Tuning a minibinder against an L,D-transpeptidase-like protein

The target is an L,D-transpeptidase-like protein from Micrococcales, possibly one domain of a longer chain.

Target sequence: MGAQISRRTAVLGIGGVLGAAATAQVAQSSGAFAAPSATGSYRPMQYGSTGNDVRAVQTSLAAAGFWCGSADGSYGALTQQAVMALQKAYGARRTGRVDYWTWTKVHLRRRTYSRYRHDGIEIDKTRQLLLVVRGAAVHSVFNTSTGNGEWFSYQGRWVRATTPSGTFSIFRGGSNGWDYGALGGLYRPRYFNGGIAIHGSPSIPGYAASHGCCRLTTRAQDHLLATGRLAIGTKVRVY

The starting binder has 69 residues and two helices: MKKSKKQEAKDMKAAKLQLKDMQKEYADQFAHLLSKAGEKSPEELMQNYMAIVKQFPQSVKELIALYQQ

Structure prediction before any mutation:
């Protein structure tokens, strides 16, 4: 049991060795024509980095379930989010950069553990991660930001920005676009507890920063909806 | 907490690039809101506008702060 091979991971495979000659022209100023391993050599990487070594990191993130969109060799917002999610899973500083320590962990391709073995969504408030559980294992992992626990004024009342713990089910969506309200914009929300939803947002910090909803990037939200992971009836376990 | 000055400079450069990329998404979101302006009261439109502004970092320092713990 348990060998979860994502479609993206299976498609991308460990292609670094086979692409070595083809990517040598692109890879770097020295040793570019050597046949690099799937992991390649370490260098620091962050938003704006490009190359076959970035692609190797993206491939390894995907193999471990840390969703980063496509392995396109361009370190953008999705790669940054996936790296941060990995750092959260290991309890490390949430920099979103690939330093040497992060690089070694990325290439271990180790999946995150879920608390439960039941299909659905887990939201880990301590680590600020959203986990997709399928087949009793973690299929994919996303950076999230939940309620920050602060008091705020809403409709004439003081309420606490809490994402309540418990087991819930997604029971409705909003529009198929942006729903704007007094507390902000919600992209394609899926509600699981009253007015509390999993939804897309343009900005996902590494810490709990919402008024109670669980934020994902807009592209992660689209991906989860398209793959049926946020369908009505989906279980959501918050802890 | 202190980063090295070298790493701080790299973070600043990356954040400037990222902020420039995000400005396109900000403009698109604002255009979307304006396309719905006829369906909204002035108060609702202002509230929605402020919500969009609040969601995007307005400076490199704000963007970097999104990833501080």
């Amino acid at each position: 049991m348990g060998a979860q091979i994502s479609r993206r991971t299976a498609v991308l495979g460990i292609g670094g060795v086979l692409g070595a000659a083809a990517t040598a022209q692109v890879a770097q100023s020295s040793g570019a024509f050597a046949a690099p391993s799937a992991t390649g050599s370490y260098r620091p990487m962050q938003y704006g980095s490009t190359g076959n070594d970035v692609r190797a990191v993206q491939t390894s993130l995907a193999a471990a379930g840390f969703w980063c969109g496509s392995a396109d060799g361009s370190y953008g917002a999705l790669t940054q989010q996936a790296v941060m999610a990995l750092q959260k899973a290991y309890g490390a500083r949430r920099t979103g950069r690939v330093d040497y320590w992060t690089w070694t962990k990325v290439h271990l391709r180790r999946r995150t553990y879920s608390r439960y073995r039941h299909d659905g969504i887990e939201i880990d408030k301590t680590r600020q991660l959203l986990l997709v559980v399928r087949g009793a294992a973690v299929h994919s992992v996303f950076n999230t930001s939940t309620g920050n626990g602060e008091w705020f004024s809403y409709q004439g009342r003081w309420v606490r920005a809490t994402t309540p713990s418990g087991t819930f089910s997604i029971f409705r969506g909003g529009s198929n676009g942006w729903d704007y309200g007094a507390l902000g914009g919600l992209y394609r929300p899926r509600y699981f507890n009253g007015g509390i939803a999993i939804h897309g947002s343009p900005s996902i910090p590494g810490y709990a920063a919402s008024h109670g909803c669980c934020r994902l990037t807009t592209r992660a939200q689209d991906h989860l909806l398209a793959t049926g992971r946020l369908a009505i009836g989906t279980k959501v376990r918050v802890y | 907490m202190k980063k090295s000055k070298k790493q701080e400079a790299k973070d600043m450069k990356a954040a400037k690039l990222q902020l420039k990329d995000m400005q396109k998404e900000y403009a698109d979101q604002f255009a979307h809101l304006l396309s719905k302006a006829g369906e909204k009261s002035p108060e609702e439109l202002m509230q929605n506008y402020m919500a969009i502004v609040k969601q995007f970092p307005q400076s490199v320092k704000e963007l970097i702060a999104l990833y501080q713990q």

The site is mostly loops and strands. The binder's first helix runs past the target's Arg97, Gln46 and Tyr47 toward Pro202, Trp178 and Tyr180, while the second lies along Tyr180 to Gly185 and reaches Pro205 and Gln80. From here on, residues numbered above 69 belong to the target, and lower ones to the binder unless stated otherwise.

Every structure here is computed, as is every verdict on whether binding rises, falls or holds; nothing is measured. Each mutant is built on and compared with the working design, the best so far.

Q: Is the Q47E mutant likely to gain or lose affinity?

A: Likely neither, so the working design stays. In helix 2, Gln47 rests against Gly181 and Ala182, and the similarly sized glutamate keeps only Ala182. The added charge finds no partner.

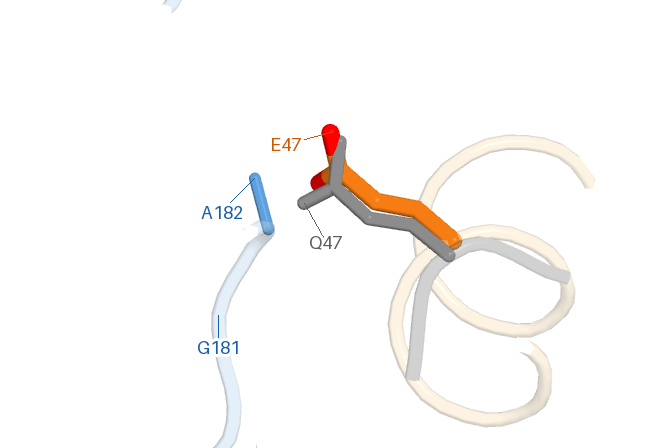
Q47E near the target's Gly181 and Ala182, with the old side chain gray, the new one orange and target residues blue. Dashes in these pictures mark polar contacts in a single prediction; the discussion ignores those that don't recur across predictions.

Q: Can Q18S out-bind the working design?

A: No, it is predicted to fall far short and is dropped. Gln18, in helix 1, lies against the target's Tyr47 and hydrogen-bonds to Gln80. Serine is probably too short to do both, though the mutant has no reliable modelled position, leaving its contacts uncertain.

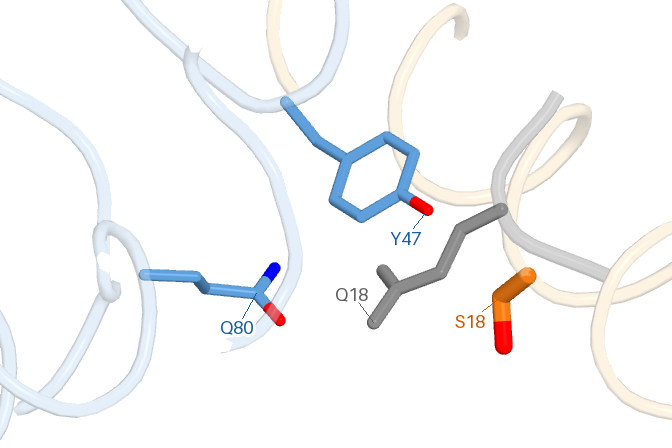
Q18S laid onto the earlier design's pose, beside the target's Tyr47 and Gln80.

Q: Would Q29M+H32N hurt the binder's grip?

A: No, it is predicted to improve it, and this becomes the working design. In helix 1, Gln29 touches Trp178 and hydrogen-bonds to Tyr180. Met29 nestles among Trp178, Tyr180, Gly185 and Pro202, with a backbone hydrogen bond to Tyr180. Asn32 also bonds to Tyr180, which His32 only grazes. Flexible, nonpolar methionine plausibly suits these rings, but this mutant cannot separate the two replacements.

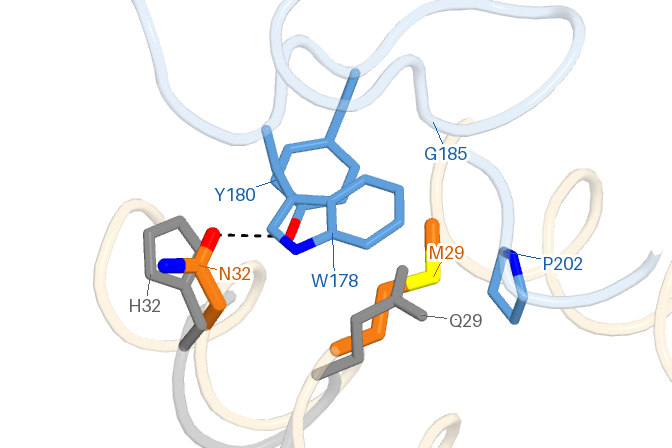
Q29M+H32N among the target's Trp178, Tyr180, Gly185 and Pro202.

Q: Does Y49F show enhanced affinity over the working design?

A: Yes, predicted affinity is greatly enhanced, and Phe49 is carried forward. Neither ring at this helix 2 position makes lasting contact with the target, yet the binder shifts. Asn32 gains Trp178, Ala51 meets Ala182 and Gln55 bonds to the Gly185 backbone, while a few other contacts lapse. Removing the hydroxyl may change how the helices settle together, an indirect effect.

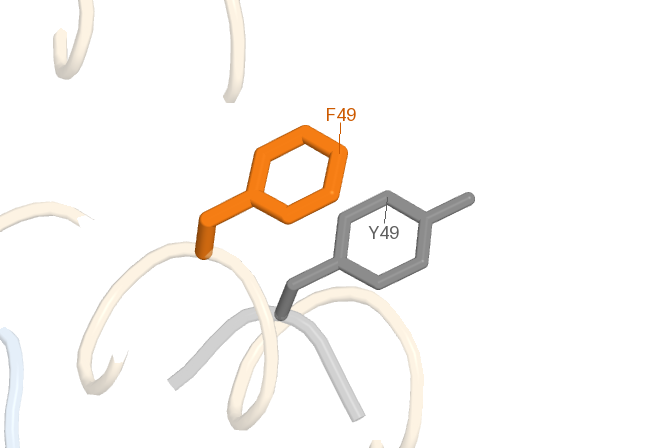
Y49F, with no target residue close enough to draw.

Q: Would N32H tighten or loosen the grip?

A: Neither, likely, so Asn32 stays. The restored histidine keeps the hydrogen bond to Tyr180 and lies against both Trp178 and Tyr180. This suggests Met29 drives the earlier paired gain.

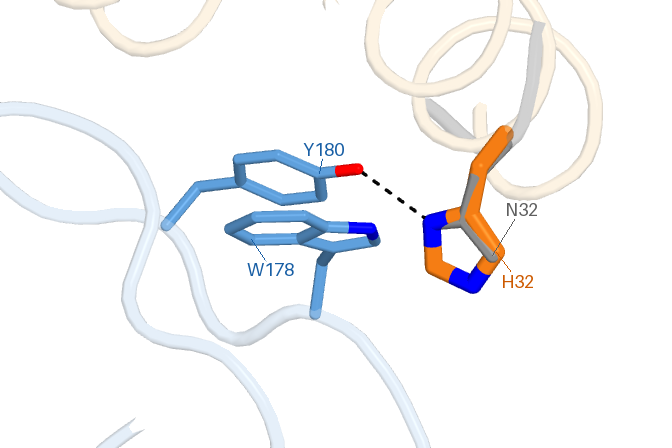
N32H beside the target's Trp178 and Tyr180.

Q: Is K10N+P57F likely to gain or lose affinity?

A: Likely to gain, and both replacements join the working design. Position 10, in helix 1, bonds to the target's Gln46 through backbone either way, and position 57 has no persistent target contact. Elsewhere, Gln7 picks up Arg97 and Gln55 picks up Gly184. Removing proline might regularize helix 2, but the contacts cannot assign credit.

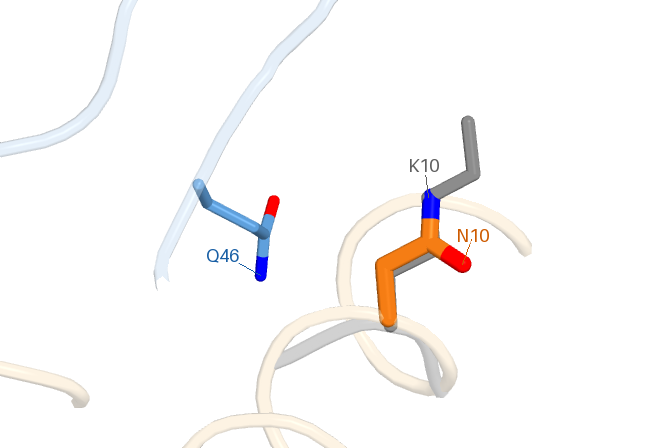
K10N beside the target's Gln46.

Q: Can D21I+E62Q out-bind the working design?

A: No, it falls short in the prediction and is set aside. Isoleucine cannot keep Asp21's hydrogen bond to the target's Tyr47. In helix 2, Glu62 hydrogen-bonds to Ser203, touches Pro205 and forms a salt bridge with Arg215; neutral glutamine keeps all but the bridge. Either loss could matter.

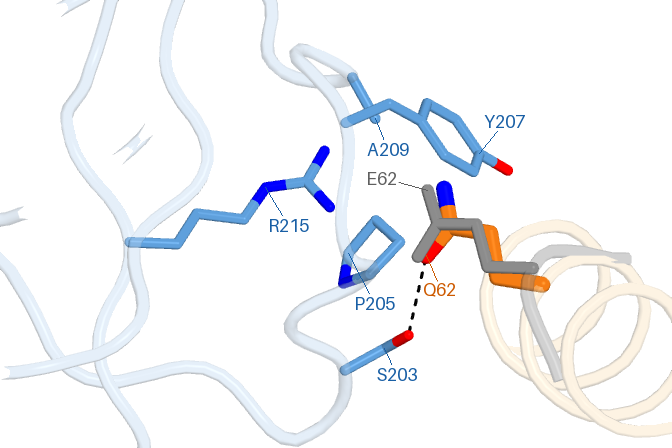
E62Q near the target's Ser203, Pro205 and Arg215.

Q: Would S4T+N48Q hurt the grip?

A: No, predicted binding holds steady, and neither is kept. Position 4, in the opening loop, makes no regular target contact. In helix 2, the longer Gln48 still rests on Tyr180 and adds a bond to its backbone, while Asn32 loses Trp178.

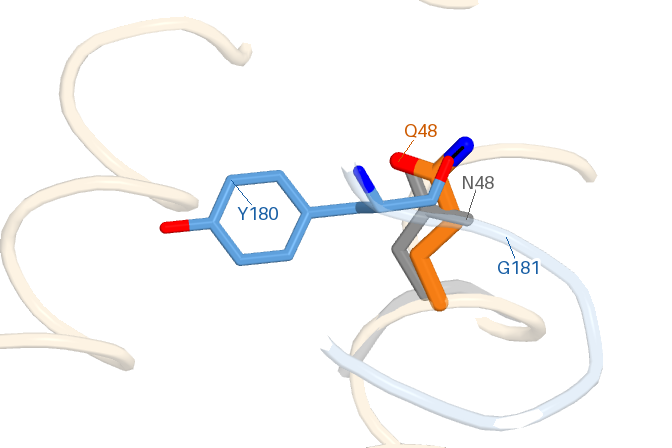
N48Q beside the target's Tyr180 and Gly181.

Q: Does M1H+D21Q show enhanced affinity?

A: No, predicted affinity is comparable, and the working design stands. The first residue only brushes Arg93 either way. Gln21 gives up the hydrogen bond to the target's Tyr47 without apparent cost, which points suspicion for the D21I+E62Q loss toward Glu62, though isoleucine could bring its own penalty.

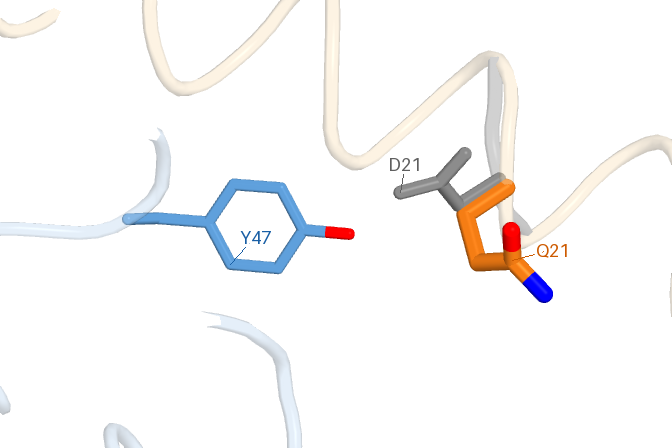
D21Q beside the target's Tyr47.

Q: Would D21T+M29E tighten or loosen the grip?

A: It is predicted to loosen it sharply, so both are dropped. Thr21 preserves the bond to the target's Tyr47. Glu29 still touches Trp178 and Tyr180 but loses Pro202 and the backbone bond, and nearby Glu25 lets go of Pro202 and Thr218. A charge among nonpolar rings is the likelier culprit, although it is not tested alone.

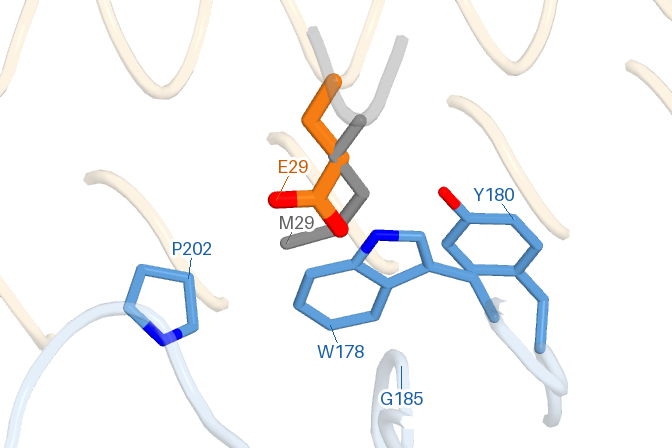
M29E among the target's Trp178, Tyr180 and Pro202.

Q: Is N48L likely to gain or lose affinity?

A: Likely neither, and Asn48 remains. Leucine keeps the contact with Tyr180 and adds Gly181. This edge of the patch appears to accept polar and nonpolar side chains alike.

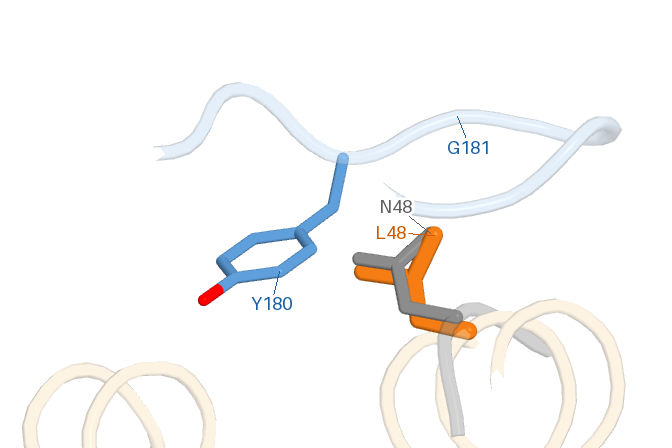
N48L beside the target's Tyr180 and Gly181.

Q: Can A51L+E62L out-bind the working design?

A: No, it is expected to bind more weakly and is discarded. In helix 2, Leu51 touches Ala182 just as alanine does. Leu62 lies on Pro205 and Tyr207 but cannot bond to Ser203 or pair with Arg215. Nonpolar contact seems a poor trade here, though extra bulk at 51 may contribute.

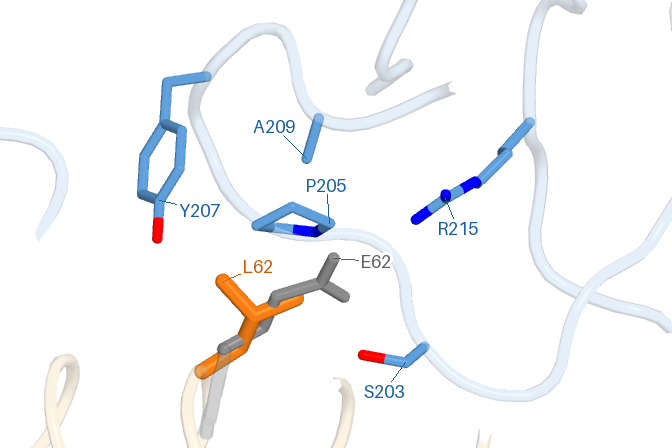
E62L near the target's Ser203, Pro205, Tyr207 and Arg215.

Q: Would S35A+N48Q hurt the grip?

A: No, modelled binding holds steady, and nothing carries forward. Position 35, in helix 1, has no sustained target contact. Gln48 rests on Tyr180, this time without the backbone bond, so that bond looks incidental.

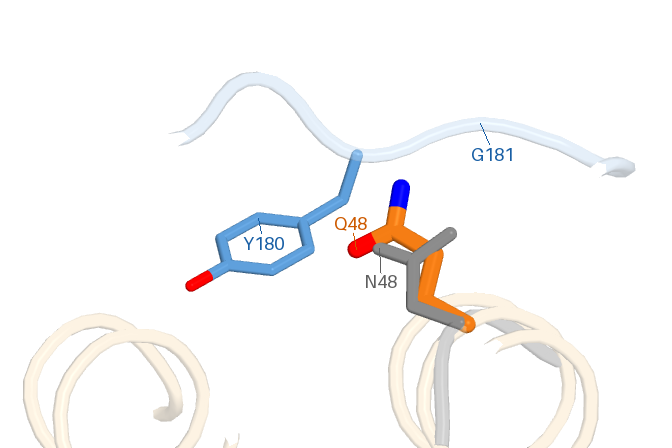
N48Q next to the target's Tyr180 and Gly181.

Q: Does N32H show enhanced affinity now that Asn10 and Phe57 are present?

A: No, computed affinity is comparable, so Asn32 stays. Both side chains touch Trp178 and Tyr180 and hydrogen-bond to the latter. Lys36 loses its bond to the Trp178 backbone with little apparent effect.

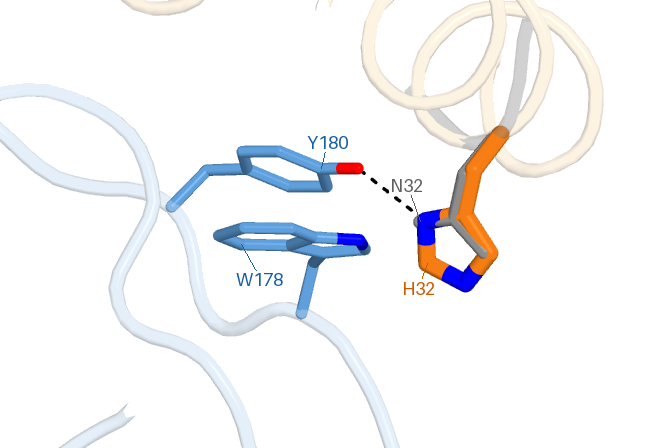
N32H next to the target's Trp178 and Tyr180.

Q: Would Q18T+E62M tighten or loosen the grip?

A: Loosen it, by prediction, so neither is kept. The shorter Thr18 hardly reaches the target's Tyr47 and Gln80. Met62 touches Pro205 and Ala209 but gives up Ser203 and Arg215. Asn10 and Asp11 also lose their bonds to the target's Gln46. Both replacements remove polar links, so the blame cannot be divided.

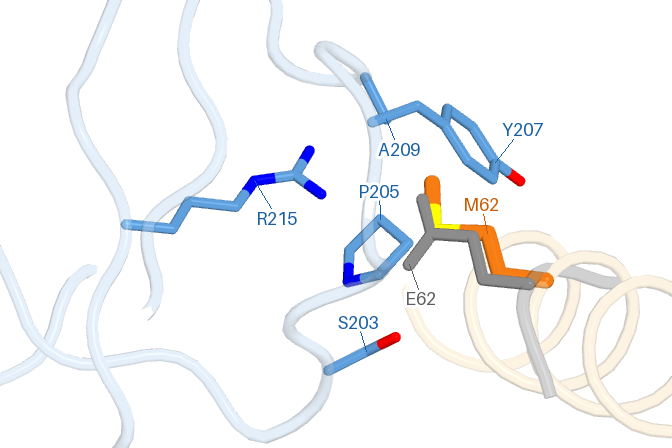
E62M near the target's Ser203, Pro205, Ala209 and Arg215.

Q: Is N10S+L17M likely to gain or lose affinity?

A: Affinity probably holds, and the working design is unchanged. In helix 1, Ser10 still bonds to the target's Gln46, and Met17 extends leucine's contact with the target's Tyr47 to the adjacent Gly48. Asp11 loses its salt bridge to Arg97, so that pairing may be dispensable.

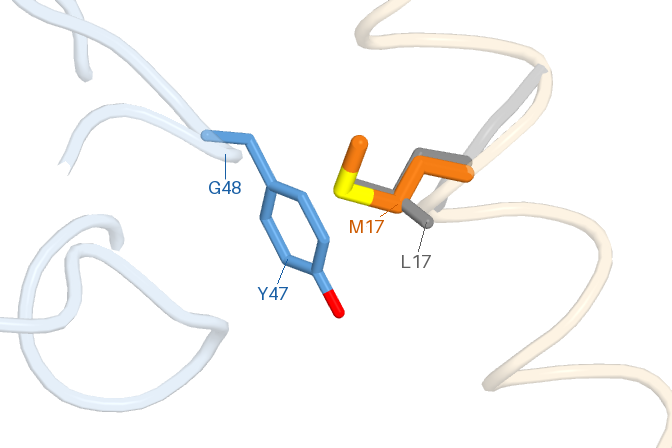
L17M beside the target's Tyr47 and Gly48.

Q: Can Q55L+Y67R out-bind the working design?

A: No, it is predicted to fall short and is dropped. Leu55 trades Gly184 and the Gly185 backbone bond for contact with Pro202 and Ser203. At the end of helix 2, Arg67 loses tyrosine's bond to Gln80 and only skims the like-charged Arg97. Either missing hydrogen bond could explain the decline.

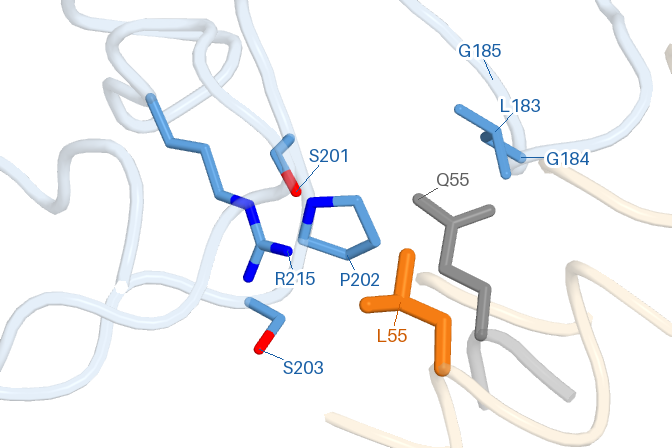
Q55L among the target's Gly184, Gly185, Pro202 and Ser203.

Q: Would Y26L+E62L hurt the grip?

A: Yes, it is expected to weaken binding, and the working design stays. In helix 1, Leu26 loses the tyrosine ring's contact with Pro202. Leu62 again swaps Ser203 and Arg215 for Tyr207. Every mutant lacking Glu62 fares worse, which suggests its charge matters, although each carries a second replacement.

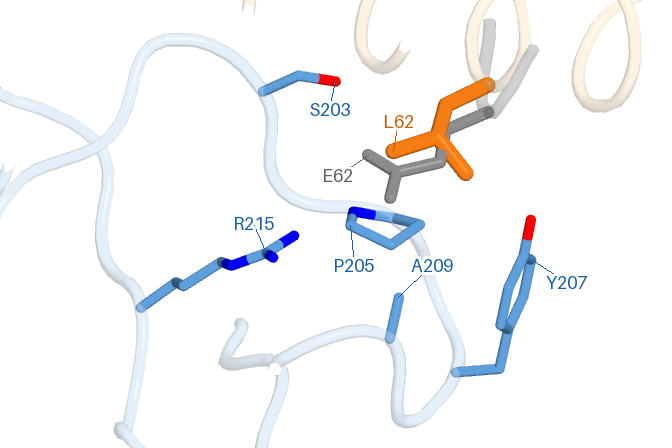
E62L beside the target's Ser203, Pro205, Tyr207 and Arg215.

The best design overall carries K10N+Q29M+H32N+Y49F+P57F. It is predicted to bind far better than the start, with a confidently modelled interface.

Final sequence: MKKSKKQEANDMKAAKLQLKDMQKEYADMFANLLSKAGEKSPEELMQNFMAIVKQFFQSVKELIALYQQ

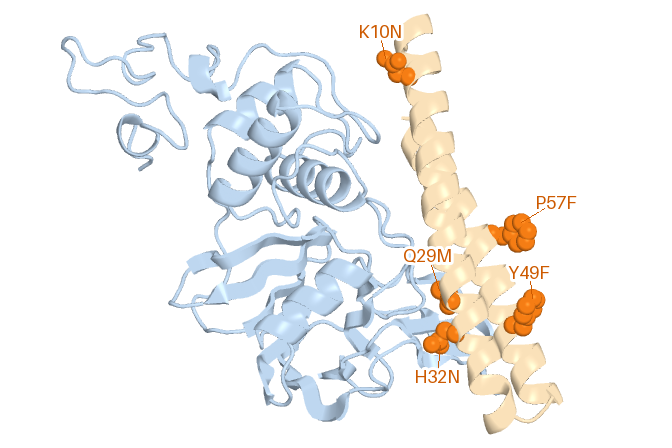
The final complex, with the target pale blue, the binder pale orange and side chains that differ from the start as orange spheres.

For this target, the predictions favor a nonpolar side chain such as methionine at binder position 29, amid Trp178, Tyr180 and Pro202, with a hydrogen-bonding asparagine or histidine at 32. They favor a long polar glutamine at 18, spanning the target's Tyr47 and Gln80, and glutamate at 62, facing Arg215 and Ser203. On weaker evidence from paired replacements, Tyr26, Gln55 and Tyr67 are worth keeping.

Away from direct contact, they favor phenylalanine at 49, and Phe57 together with Asn10. Positions 47 and 48 tolerate the changes tried, and extra contacts at 48 bring no predicted gain. The things to avoid appear to be a short side chain at 18, a negative charge at 29 and an uncharged residue at 62.